The binder, a nanobody, covered a patch of helix and neighbouring loops on a bacterial SET-domain protein, listed as nuclear protein SET. Aromatic and aliphatic side chains lay there among amides and exposed backbone groups.

Target sequence: MLVVRDTDSKGRGVFAQKDFAKGEVIEKACVIVIPKKQVKLIVQTVLFNYYFNWHGESGAIALGLTSLFNHSYHPNALYVKNFAKRVIEVIAYQDIDAGEEITVNYNGRVDDVSPVWFDVV

Starting nanobody, numbered sequentially rather than by an antibody scheme: DVQLVESGGGLVQAGGSLGLSCAASGTISKINIMGWYRQAPGKQREMVATSSRRGNTYYADSAKGRFTISRDNAKNTVYLQMNSLKPEDTAVYYCNYRQWDSSGTPKDYWGQGTQVTVSS

At the start, CDR2 gathered around the target's F48 and N49, CDR1 touched the same stretch, and CDR3 met target residues Q44 to V46. All structures and effects on binding here were computed predictions, not measurements. Every swap names a binder residue, and each variant was built on the current lead, initially the starting design.

## Variant 1

K30R, I33L, G55Q and Y58S were together predicted to be damaging. In CDR1, R30 lost the lysine's hydrogen bond to the target's D8 backbone, while L33 still lay against Q44 and F48. In CDR2, Q55 only grazed the target, and S58 kept target V43 and F48 but no longer reached V39 and K40. Shrinking the tyrosine may have cost useful packing, though the binder also moved.

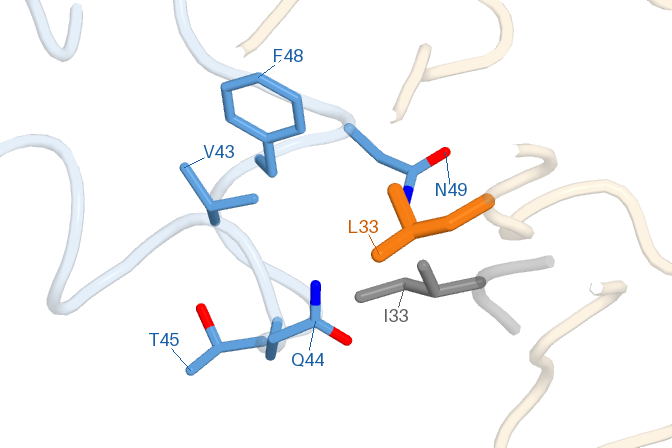
I33L near target Q44 and F48, with the old side chain in gray, the new one in orange and target residues in blue. These views use one predicted model apiece and draw its polar contacts as dashes; a bond that most other predictions lack is treated as absent in the text.

## Variant 2

The CDR2 swaps S51V, R53N and R54P were predicted to be tolerated, leaving the lead unchanged. Proline gave up R54's hydrogen bonds to target N49, S67, F69 and Y106, but still rested against N49 and Y106. Position 53 kept its backbone bond to N49, and V51 stayed peripheral. New CDR1 bonds to target K10 and N49 may have offset the losses.

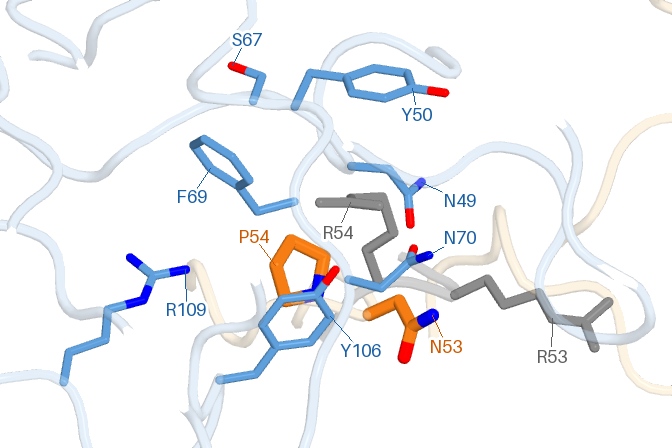
R54P and R53N beside target N49, Y50, S67 and Y106.

## Variant 3

Pairing I33L with Y58L was predicted to be damaging. The binder could not be placed reliably, so its new contacts were unknown. Both original residues had touched target F48, and leucine may have been a poor substitute for the broad ring of Y58.

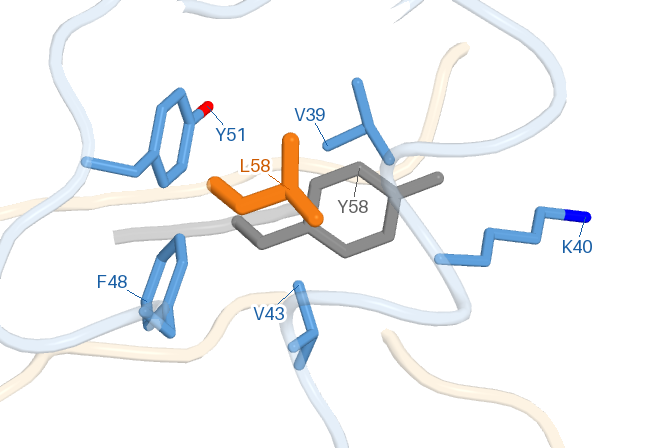
Y58L beside target V39, K40, V43 and F48.

## Variant 4

G55N and R98K were predicted to be neutral, and the lead stood. N55 gained a hydrogen bond to target N107. In CDR3, K98 lay against target Q44 without the arginine's bond to its backbone. Lysine kept a long, positively charged side chain there, which perhaps sufficed.

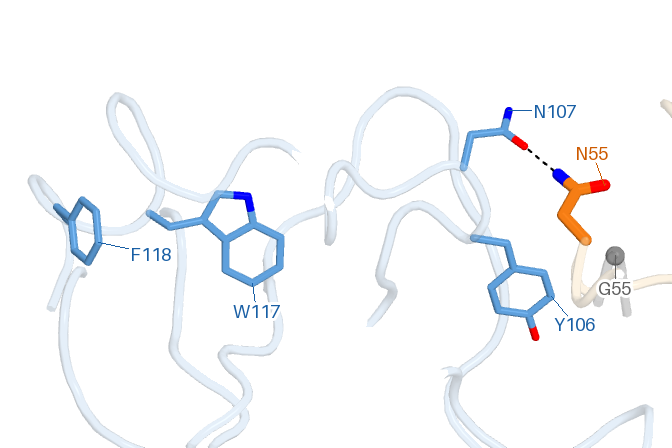
G55N near target Y106, N107 and W117.

## Variant 5

With T50K and T57N in CDR2, the prediction was again neutral, and neither was kept. K50 settled against target F48, which threonine had only brushed, while N57 remained at the fringe of the interface. The extra contact brought no evident benefit.

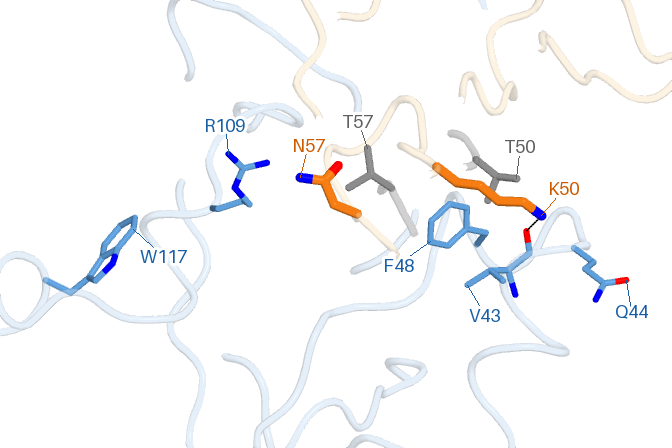
T57N and T50K near target V43, Q44 and F48.

## Variant 6

I33S and K107T were predicted to be advantageous, and this variant became the current lead. Isoleucine had touched target Q44 and F48, whereas serine touched only F48. The binder shifted, bringing its framework M47 against target V43. Position 107 in CDR3 made no lasting contact either way. A smaller residue at 33 may have allowed better seating, although the swaps were not tested separately.

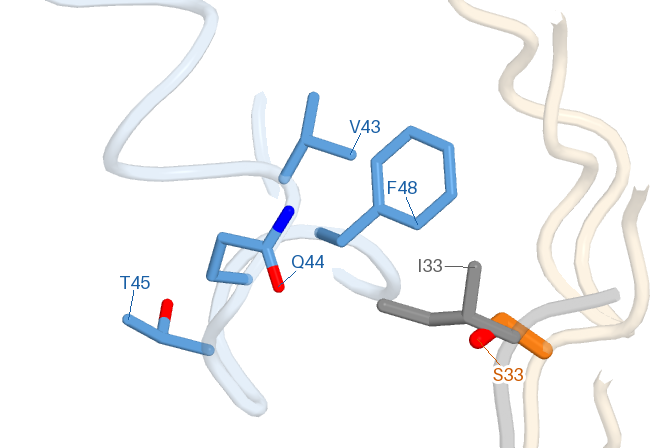
I33S beside target Q44 and F48.

## Variant 7

The combination of I31L, S52Y, Y58K and R98M was predicted to be severely damaging, and no dependable complex emerged. In the lead, the binder's I31 touched target N49, S52 sat against F48 and N49, Y58 covered V39, K40, V43 and F48, and R98 bonded to Q44. Crowding at 52, loss of the ring at 58 and loss of a hydrogen-bond donor at 98 were all plausible causes.

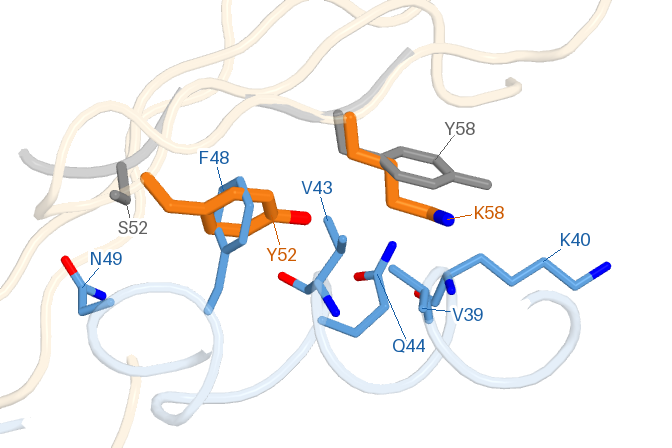
S52Y and Y58K laid onto the earlier design's pose, near target V39, K40, F48 and N49.

## Variant 8

S52N, N56D and W100D were predicted to be advantageous and were carried forward in a new lead. N52 hydrogen-bonded to the target's F48 backbone. D56 kept contact with F48 but lost asparagine's backbone bonds to F48 and Y51, as expected of a side chain that cannot donate them. In CDR3, tryptophan had covered target T45 and V46, while D100 accepted a hydrogen bond from target Y50. The framework's Y37 and M47 also met target Q44. The gain may have come from these redistributed contacts.

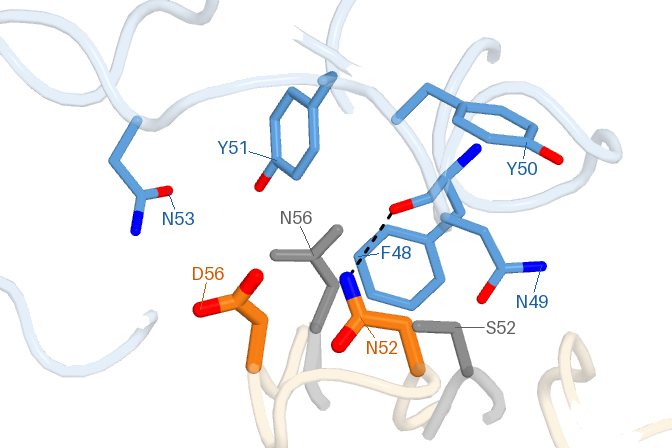
N56D and S52N beside target F48, N49 and Y51.

## Variant 9

N52Y, R53H, R54E and R98P were predicted to be strongly damaging, with no trustworthy placement of the binder. All four original residues had hydrogen-bonded to target backbone: N52 at F48, R53 at N49 and S67, R54 at N49 and Y51, and R98 at Q44. Replacing so many donors at once may have left too little to hold the loops.

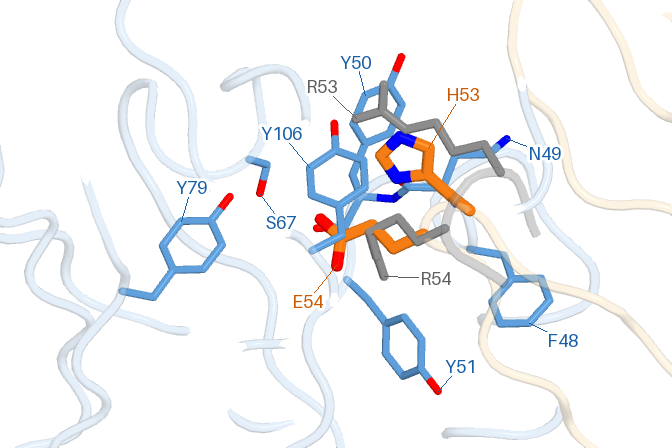
R53H and R54E laid onto the earlier design's pose, near target N49, Y51, S67 and Y106.

## Variant 10

Prediction rated I31T, M34L, R53H and Q99E as advantageous, and all four entered the current lead. In CDR3, Q99 had skimmed target V46, but E99 formed a salt bridge with target K10, and the binder's D100 gained one with R12. T31 added target Y50 to its contact with N49, and the S33 backbone bonded to N49. H53 lost the arginine's hydrogen bonds but stayed against target N49 and Y106, while L34 remained outside the interface. Charge pairing was a likely contributor, though it was not isolated.

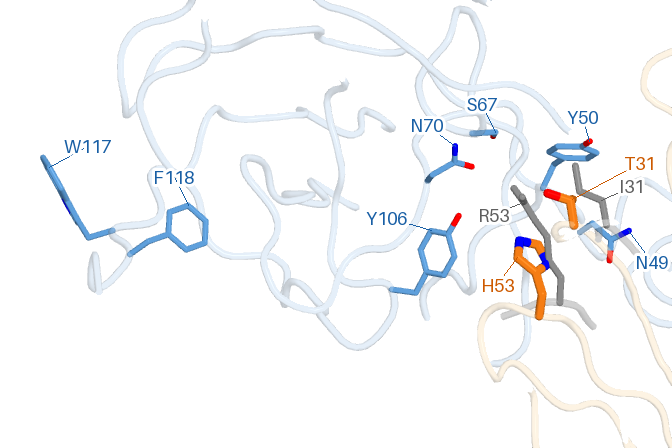
R53H and I31T near target N49, Y50 and Y106.

## Variant 11

S29W with R98H was predicted to be highly damaging. In CDR1, W29 kept serine's contact with target K10 and added G11. H98, however, only grazed the target, whereas arginine had bonded to the Q44 backbone and stretched along Q44, T45 and V46. Histidine's shorter reach seemed the likelier cause.

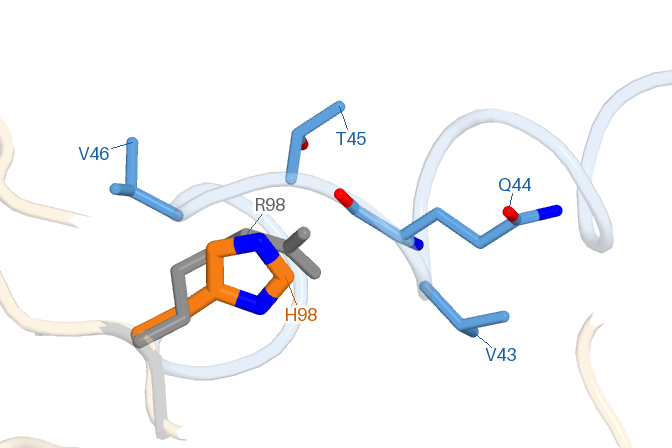
R98H beside target Q44, T45 and V46.

## Variant 12

The swaps N32L, S33V and P106N were predicted to be damaging. V33 added target V46 to its contact with F48 but lost serine's backbone bond to N49, and the binder's T31 no longer nestled against target N49 and Y50. L32 stayed marginal, and position 106 in CDR3 stayed clear of the target. Despite new hydrogen bonds elsewhere, a branched residue at 33 may have disturbed the fit of CDR1.

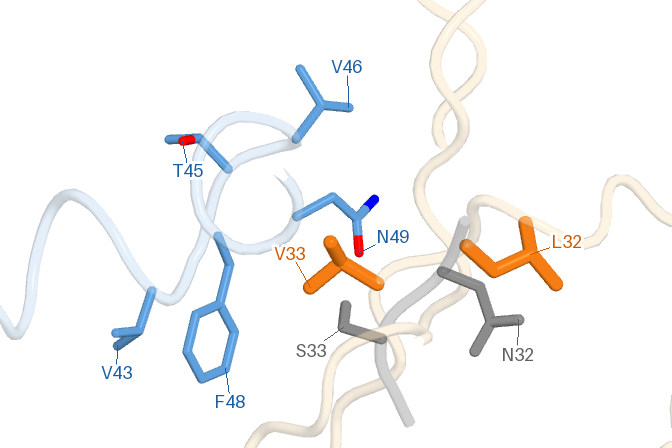
S33V and N32L near target V46, F48 and N49.

## Variant 13

For T27E, S29E, N52M and H53V, the predicted effect was severely damaging, and the modelled complex was too uncertain to read. Both glutamates replaced CDR1 residues near target K10, yet that possible charge pairing did not rescue the variant. Methionine could not reproduce N52's side-chain hydrogen bonding, and valine removed the ring that had lain against target N49 and Y106.

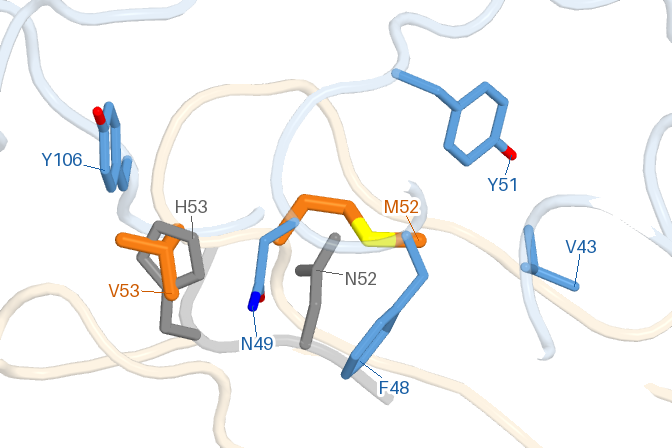
N52M and H53V near target F48, N49 and Y106.

## Variant 14

N52S, R98L and D100W were predicted to be strongly damaging. S52 touched target F48 and N49 without the backbone bond, and L98 scarcely reached Q44. W100 covered target T45 and V46 but forfeited aspartate's links to R12 and Y50. Hydrophobic contact apparently could not replace these polar anchors.

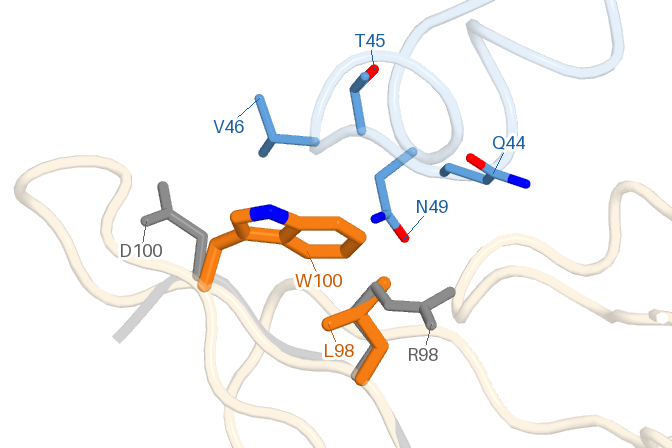
D100W and R98L near target Q44, T45 and V46, with the old binder laid onto the new pose.

## Variant 15

A heavily damaging effect was predicted for S33I, R98L and D100W. I33 touched target F48 but lost the backbone bond to N49. L98 and W100 both met target Q44, again at the cost of the hydrogen bonds and salt bridge their predecessors had made. N52 was retained this time, which pointed toward the shared CDR3 pair as a major cause in both variants.

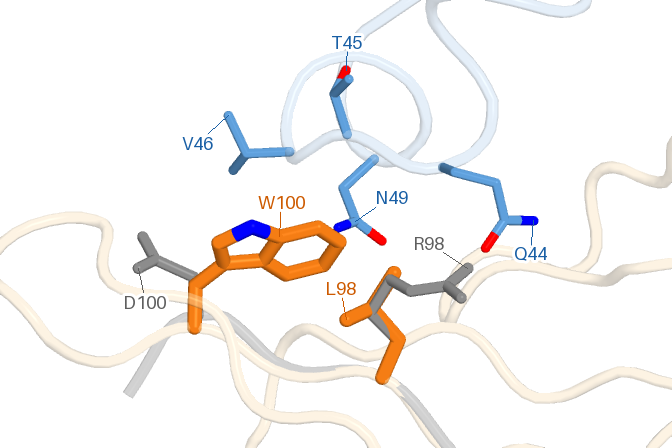
D100W and R98L beside target Q44, T45 and V46, with the old binder laid onto the new pose.

## Variant 16

I28V and T50Y were predicted to be damaging. V28 lost isoleucine's faint contact with target K10. At binder position 50, threonine had touched target V43 and F48, but tyrosine reached only V43. The binder's S33 also left F48, and R98 moved its backbone bond from target Q44 to V43, suggesting that the ring had displaced its neighbours.

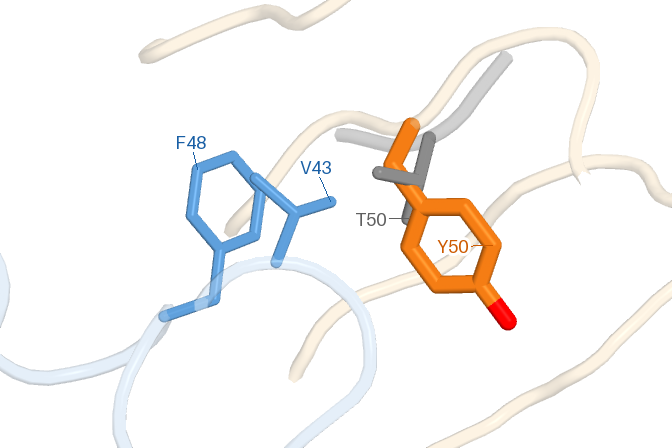
T50Y beside target V43 and F48.

## What the predictions favored

Variant 10 was the best overall, with a confidently modelled interface and a large predicted advantage over the start. It carried I31T, I33S, M34L, S52N, R53H, N56D, Q99E, W100D and K107T.

Final sequence: DVQLVESGGGLVQAGGSLGLSCAASGTISKTNSLGWYRQAPGKQREMVATSNHRGDTYYADSAKGRFTISRDNAKNTVYLQMNSLKPEDTAVYYCNYREDDSSGTPTDYWGQGTQVTVSS

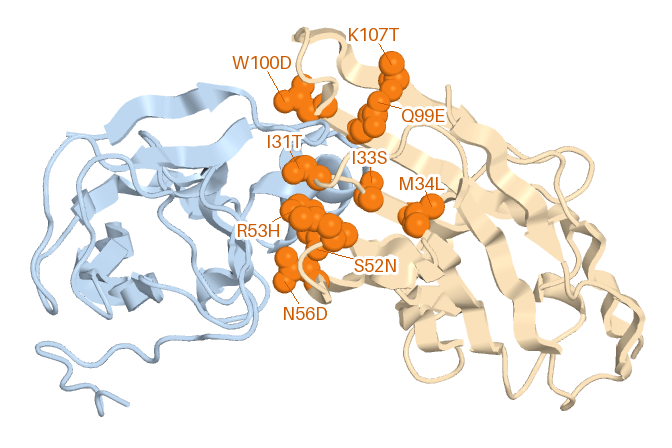
The final complex, with the target in pale blue, the binder in pale orange and side chains that differ from the start as orange spheres.

Because swaps always came in groups, each preference remained an inference. Around target F48 and N49, the predictions favored compact polar binder residues: T31, a small S33, and N52 as a donor to the F48 backbone. They favored the Y58 ring over target V39, K40 and V43, and a long basic residue at binder position 98 along target Q44 to V46, where lysine was the only tolerated substitute tried. Acidic E99 and D100 suited the target's K10 and R12, with D100 also bonding to Y50. Binder positions 53 and 54 lay against target Y106 but did not strictly need arginine.

The predictions argued against larger hydrophobic residues at binder position 33, tyrosine at 50, bulk at 52, losing the ring at 58, and trading the charged residues at 98 and 100 for hydrophobic ones.